Designing a minibinder against a Bacteroides DUF488 protein

The binder covers a surface of the Bacteroides DUF488 domain-containing protein that is built largely from loops, with some help from neighboring helices. Aromatic rings, leucines and prolines lie there among charged side chains, many of them lysines and arginines.

Target sequence: MEIYTSYFGKLKRLQESNILPVSITVIPPRWFGGRTYVELAPRRGMLGLSSDEYRKEFSKILRMNSPMKVYKDLEIMVRNDKKVAIALLCYESPEKFCHRHLVAEWFMEKLGIEVREFDYVPKIEAPVPEQLNLF

The starting design is a mostly helical minibinder of 77 residues: QQPMFSDMIRAQALDRVFEKYGVSPEAEQELWEKYQDLPLTEEQFRQGIAEVARRSGLSERQIREAVREIMRLGFGQ

Structure prediction before any mutation:
């Protein structure tokens, strides 16, 4: 079973690829009707932490989980939904750090499983003139 | 340095604005599907604001202000 990391912005591409989207956030977008695996979600008190503090706190969450049990839970979901792979979703775009990347490191460290970001190619950044218009 | 959850906070604020102005989850998902290859926040945010303004009869500026107020109130998790 292949495991990817991705984000809610790729949902259509994941579905078109027959990949099971699973949220690892406590509160997914209200329009996301897919499965959630909250055991890998950050806790409420972690919002606003620095990157270093976040890594330390999320490591505690990972230590509370058996990697093999998590892998088997995900495998059951993929089998039950008749998908070819799974993607663990959070909100952040691929250029930004988020806890899904800590999960990827954890699977490699504990089980020797490579977890890649789905369909990600780094881009040369262009100016973002409309960013001020969002706020 | 950007906050760890900036995309999440903006997305959740937009969810709340859509809910406040009666945009269905299905209609919101349709907007999201149009811009799935973009970062969640930029194109979906822009189009979401325009859609809420159109449905509510409010200006895009009024909707942007509503979103900023929700974000200032600190919707997390």
């Amino acid at each position: 079973m292949e495991i990817y990391t991705s984000y809610f912005g790729k949902l259509k591409r994941l579905q078109e690829s027959n990949i099971l989207p699973v949220s690892i956030t406590v509160i997914p977008p209200r329009w996301f009707g897919g499965r959630t695996y909250v055991e890998l979600a950050p806790r409420r008190g972690m919002l606003g932490l620095s990157s270093d503090e976040y890594r330390k706190e999320f490591s505690k969450i990972l230590r509370m989980n058996s990697p093999m049990k998590v892998y088997k839970d995900l495998e059951i979901m993929v089998r039950n939904d008749k998908k070819v792979a799974i993607a663990l979703l959070c909100y952040e775009s691929p250029e930004k750090f988020c806890h899904r990347h800590l999960v990827a490191e954890w699977f490699m460290e504990k089980l020797g499983i490579e977890v890649r970001e789905f369909d990600y190619v780094p881009k040369i950044e262009a100016p973002v003139p409309e960013q001020l218009n969002l706020f | 340095q950007q906050p760890m959850f900036s995309d999440m906070i903006r997305a959740q604020a937009l969810d709340r604005v859509f809910e406040k102005y009666g945009v269905s989850p299905e209609a919101e998902q349709e907007l999201w599907e149009k811009y799935q290859d973009l970062p969640l926040t930029e194109e979906q945010f822009r189009q979401g604001i325009a859609e809420v303004a159109r449905r509510s009869g409010l200006s895009e500026r009024q909707i942007r202000e509503a979103v900023r107020e929700i974000m200032r109130l600190g919707f997390g998790q």

All structures and binding outcomes described here come from prediction, and none has been measured. Each mutant is made from the best design so far, called the current lead, and is compared with it.

1. The first substitution is E to L at position 28, in the binder's second helix, where the glutamate forms a salt bridge with target R30 and rests against target W31. The mutant is predicted to bind worse. It has no reliable placement on the target, plausibly because leucine cannot pair with the arginine's charge.

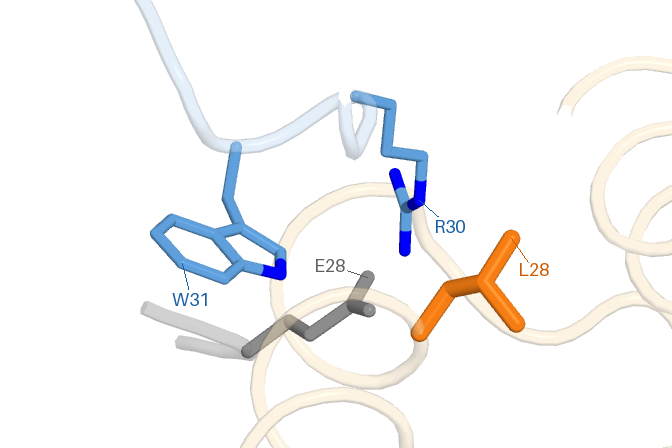
E to L at position 28, overlaid on the earlier pose, with the old side chain gray, the new one orange and target R30 and W31 blue. Only one of the repeated predictions is pictured each time, with dashes for its possible hydrogen bonds; a bond that most other predictions lack is treated as absent in the text.

2. G to S at position 76 alters a loop residue near the binder's end that only grazes target I27. Predicted binding is about the same. The serine finds no lasting partner, which suggests that a small polar group adds little here.

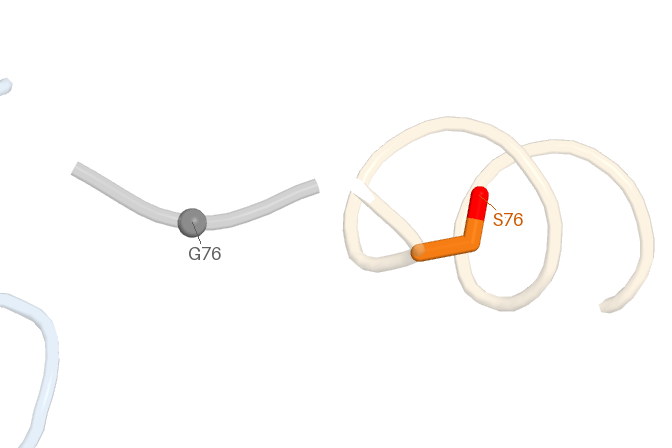
G to S at position 76, with the old binder overlaid on the new pose and no target residue near enough to draw.

3. F to W at position 5 enlarges a loop residue that lies against target L47 and Y54. The calculation shows no real preference. Tryptophan keeps L47 but exchanges Y54 for target G48, so the larger ring seems merely to trade contacts.

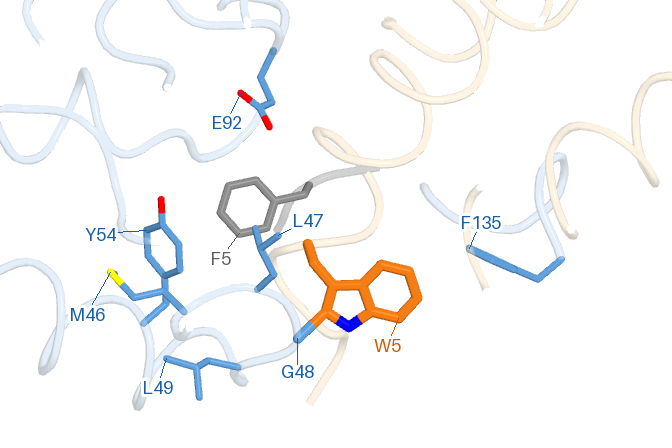
F to W at position 5, near target L47, G48 and Y54.

4. E to M at position 28 replaces the glutamate that pairs with target R30 and touches W31. This is expected to hurt. No dependable bound arrangement emerges, suggesting that a flexible neutral chain stands in for the carboxylate no better than leucine does.

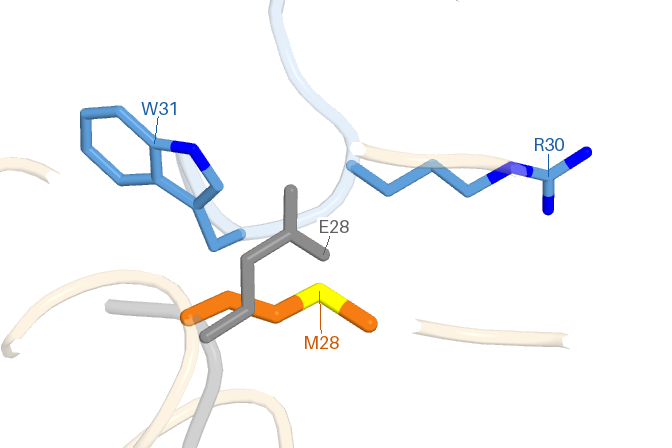
E to M at position 28, beside target R30 and W31.

5. This mutant combines E to W at position 19 with Q to M at position 77. Binder E19, in the first helix, leans on target R30, while the terminal Q77 brushes target R44. Predicted binding hardly changes. Tryptophan still meets R30, methionine reaches target L47, and the backbone of binder M8 gains a hydrogen bond to target E92. Extra contacts in a model need not bring an advantage.

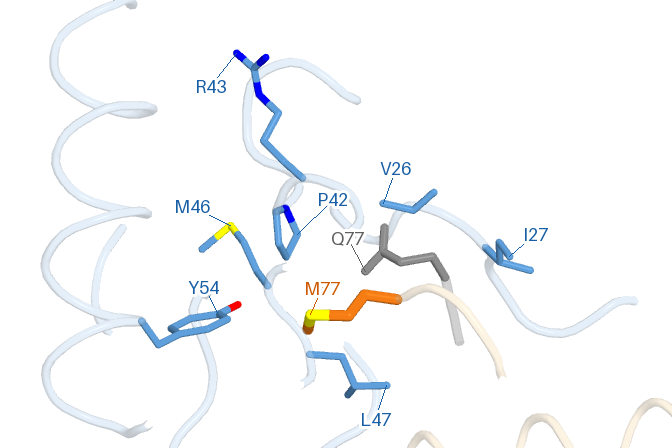
Q to M at position 77, near target I27, M46 and L47.

6. Q to F at position 12 comes with V to F at position 23. Binder Q12, in the first helix, touches target Y91, and the loop residue V23 hydrogen-bonds through its backbone to target R30. The pair is disfavored by the calculation. The binder cannot be placed with confidence; the bulky rings may crowd the interface or disturb the fold, but neither can be blamed alone.

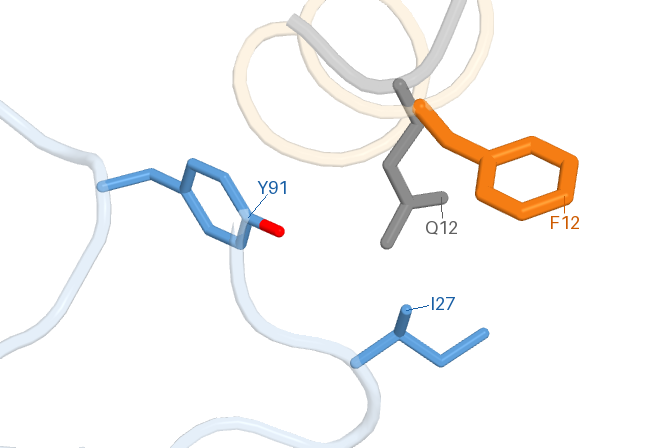
Q to F at position 12, with target I27 and Y91.

7. F to L at position 5 removes the ring that sits against target L47 and Y54. The mutant is an equally good predicted binder, or nearly so. The pose shifts, yet leucine keeps both partners. Together with the tryptophan result, this suggests that various large hydrophobic side chains serve here.

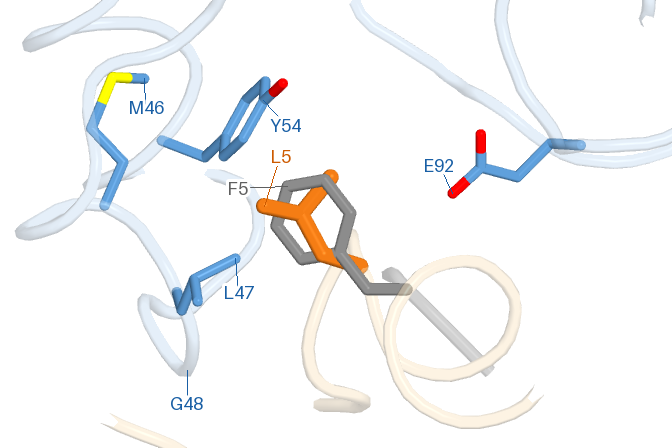
F to L at position 5, near target L47 and Y54.

8. F to I at position 18 changes a first-helix residue with only glancing contact to target R30. The result is a poorer predicted binder, with no trustworthy pose. So slight a contact does not explain the loss, though the ring may support the binder's own fold.

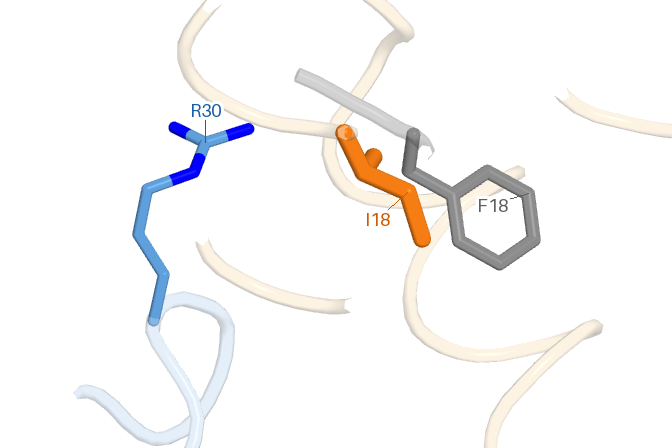
F to I at position 18, with target R30.

9. E to A at position 33 trims a second-helix glutamate that just reaches target K12. The mutant is predicted to bind far better and replaces the starting design as the current lead. The pose shifts, and alanine makes no persistent target contact. The contacts leave the gain unexplained, but a small, helix-favoring residue may let the helix settle more comfortably.

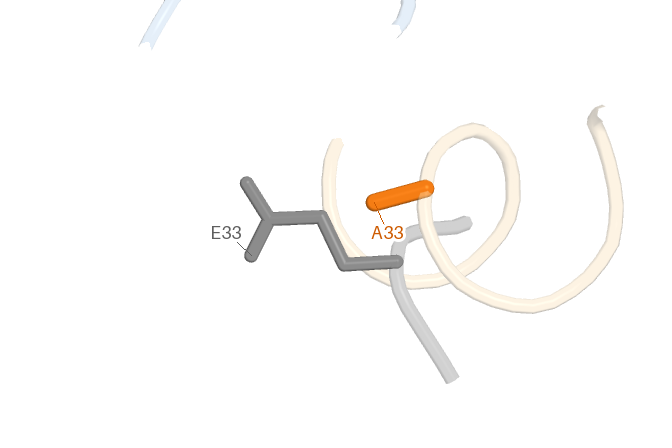
E to A at position 33, with the old binder overlaid on the new pose and no target residue near enough to draw.

10. A to F at position 11 enlarges a first-helix residue that sits against target Y91. It is expected to give a weaker binder. The ring still meets Y91, but the pose moves. Binder Q12 gains contact with Y91 and a hydrogen bond to the backbone of target I27, and binder D15 forms a salt bridge with target R30. These additions apparently fail to make up for the close fit that alanine allows.

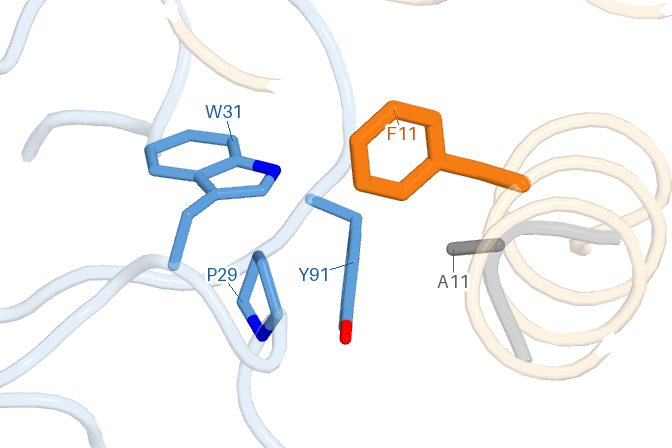
A to F at position 11, among target P29, W31 and Y91.

11. D to Y at position 15 replaces a first-helix aspartate that lies against target R30 and hydrogen-bonds to its backbone. The calculation strongly disfavors this mutant and finds no convincing pose. A short carboxylate is well suited to accepting a backbone hydrogen bond, and the much larger tyrosine probably cannot reproduce that geometry.

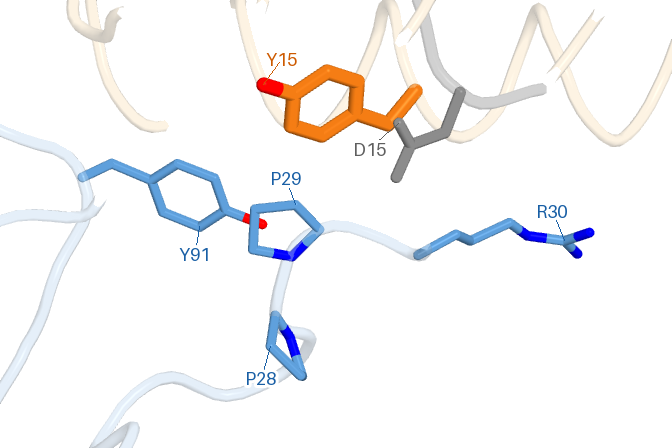
D to Y at position 15, with target P28, P29, R30 and Y91.

12. M to L at position 4 is paired with M to E at position 8. Binder M4, in a loop, touches target S51, Y54 and F97, while M8, in the first helix, rests on target L47 and Y91. The mutant is predicted to bind worse. In a shifted pose, leucine loses Y54. Glutamate keeps the old partners, adds target T25 and hydrogen-bonds to the backbone of target V26, but it sits near target E92, and binder R16 approaches target R44. Repulsion between like charges and lost packing could both contribute, and the two substitutions cannot be separated.

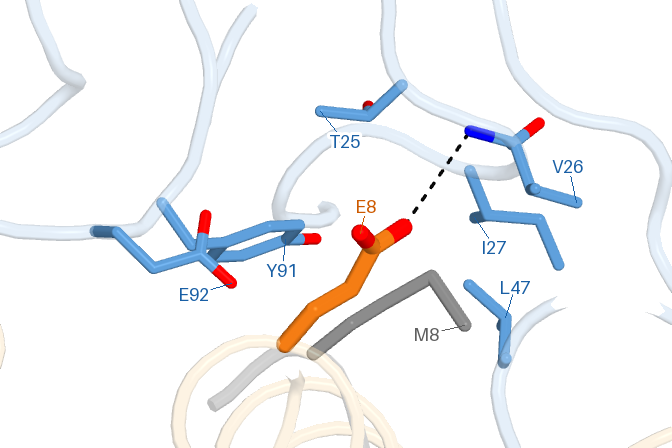
M to E at position 8, near target T25, V26, L47, Y91 and E92.

13. E to R at position 28 reverses the charge of the residue that bridges to target R30 and touches W31. This is expected to hurt greatly, and no reliable pose is found. The two arginines would likely repel each other. Leucine, methionine and arginine all lack the negative charge, which points to the salt bridge as the feature that matters.

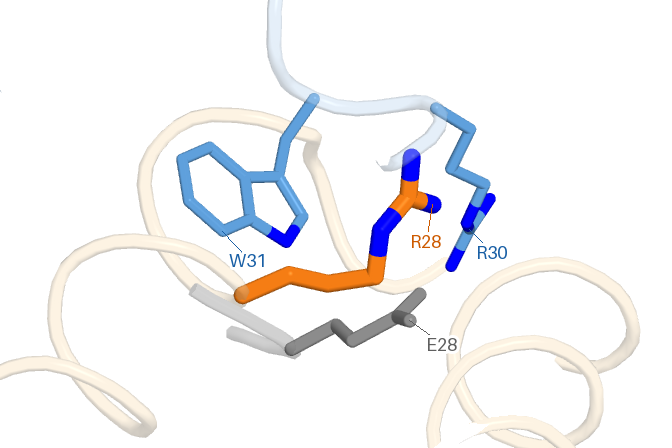
E to R at position 28, overlaid on the earlier pose beside target R30 and W31.

14. E to M at position 42 accompanies F to V at position 75. Binder E42, in the third helix, skims target L132, and F75, in the fourth, has no stable target contact. The mutant is favored by the calculation, and both substitutions pass into the current lead. Methionine settles against L132, while valine remains without a regular partner. A nonpolar neighbor should suit that leucine, but neither substitution is tested alone.

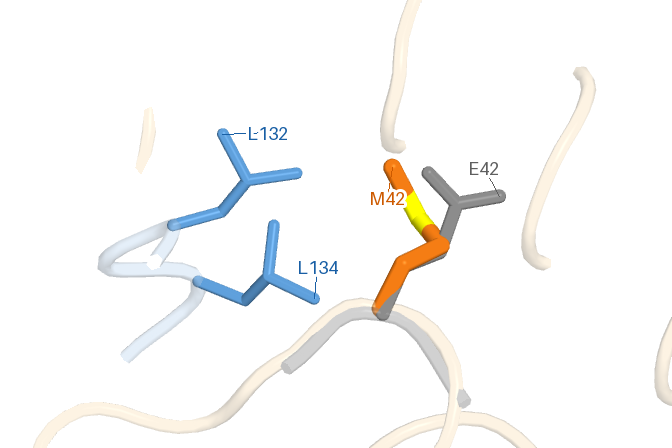
E to M at position 42, near target L132 and L134, with the old binder overlaid on the new pose.

15. R to H at position 10 comes with Q to K at position 29. Binder R10, in the first helix, hydrogen-bonds to the backbone of target N133 and lies near the similarly charged target K96; Q29, in the second, rests on target W31. Predicted binding stays about level, so neither substitution is kept. Histidine only brushes target L134, and lysine retains W31. Contacts elsewhere reshuffle: binder D15 gains a salt bridge to target R30, for example, while binder S6 loses a hydrogen bond to K96. Gains and losses may simply cancel.

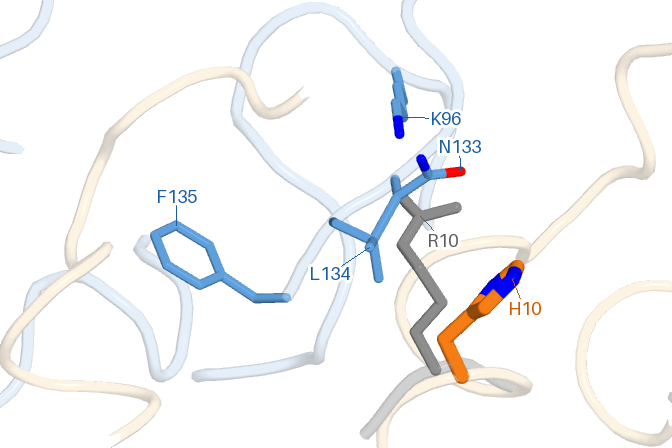
R to H at position 10, with target K96, N133, L134 and F135.

16. A to I at position 11 puts a branched side chain where alanine meets target Y91. The mutant is a poorer predicted binder. Isoleucine touches target P29 as well as Y91, but the pose shifts. Despite some new contacts elsewhere, binder W32 leaves target F8 and G9, and binder Q36 also leaves G9. As with phenylalanine, added bulk seems to push the binder out of its preferred seat.

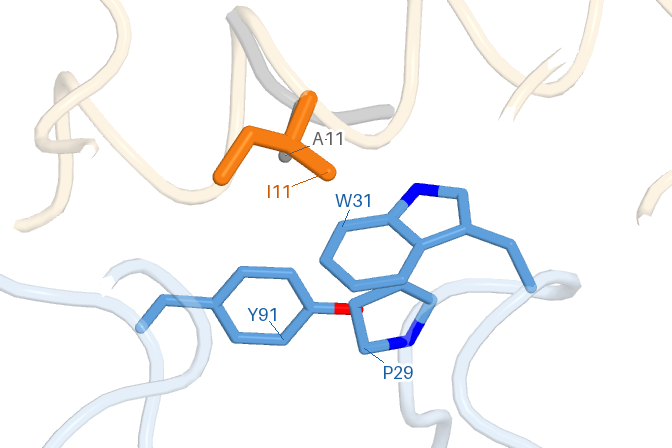
A to I at position 11, among target P29, W31 and Y91.

17. D to E at position 37 lengthens a second-helix residue that forms salt bridges with target K10 and R13. The mutant is expected to be a much stronger binder and becomes the current lead. Glutamate keeps only the R13 bridge, and the pose shifts. Binder Q36 now lies against target Y7 and hydrogen-bonds to the backbone of target G9, and binder E19 meets target R30. Meanwhile, binder M4 loses target F97, and binder W32 loses target F8 and G9. The longer reach may preserve the charge pair while letting the helix sit better.

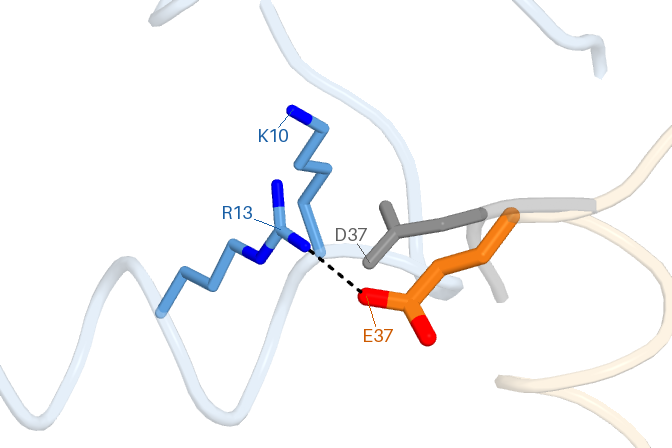
D to E at position 37, with target K10 and R13.

18. A to E at position 33 restores the original glutamate where alanine lightly touches target G9. The mutant is predicted to bind far worse. Glutamate lies against target K12 and the pose moves. Binder M4 and W32 regain target F97 and F8, respectively, but binder Q36 loses its contact with target Y7 and its hydrogen bond to the backbone of target Y91. Despite the nearby lysine, glutamate appears to hold this helix in a less favorable position, in keeping with mutant 9.

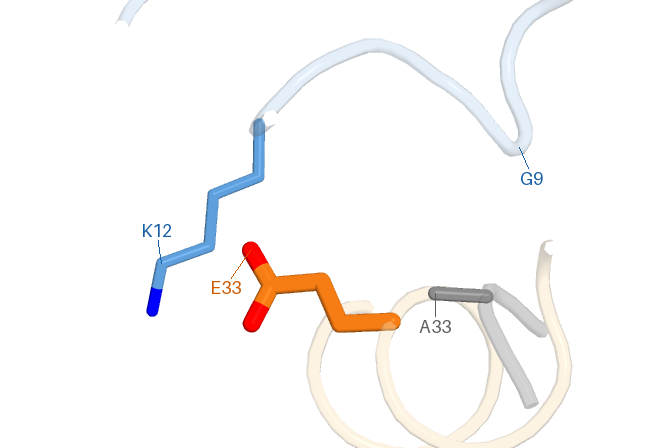
A to E at position 33, with target G9 and K12.

The best design overall is mutant 17, which carries E to A at position 33, D to E at 37, E to M at 42 and F to V at 75. It is predicted to bind far better than the starting design, and its interface is modelled with confidence.

Final sequence: QQPMFSDMIRAQALDRVFEKYGVSPEAEQELWAKYQELPLTMEQFRQGIAEVARRSGLSERQIREAVREIMRLGVGQ

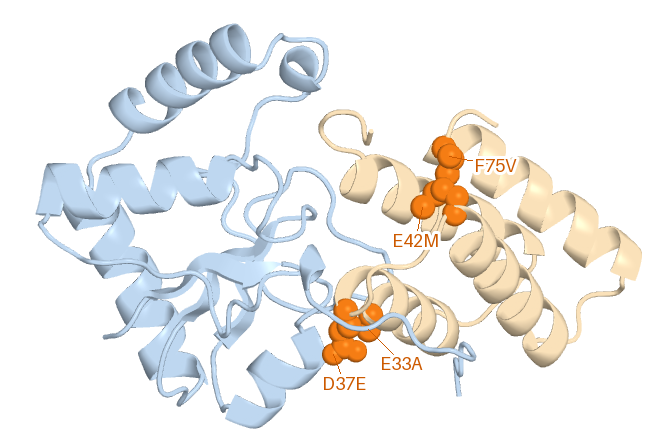
The whole final complex, with the target pale blue, the binder pale orange and the side chains that differ from the start as orange spheres.

Against this target, the predictions favor acidic side chains placed precisely around its arginines. Binder D15 hydrogen-bonds to the backbone of target R30, and binder E28 pairs with that arginine's charge. At binder position 37, glutamate is much preferred to aspartate as the partner of target R13. Alanine is favored at position 11, against target Y91, and at position 33, close to where binder Q36 meets target Y7 and G9.

Nonpolar contacts fill out the modelled interface. Binder position 5 accepts phenylalanine, leucine or tryptophan against target L47, binder M8 lies on target L47 and Y91, and binder P25, Q29 and W32 gather around target W31. Binder M42 and V75 are favored as a pair, although neither is a clear contact in the final model.

The predictions argue against neutral or positive replacements at binder position 28, tyrosine at 15, bulk at 11, glutamate at 33 and isoleucine at 18. They also disfavor phenylalanines at 12 and 23 together, and leucine at 4 combined with glutamate at 8. Overall, they seem to reward well-placed charges and room for the helices to settle more than added contacts.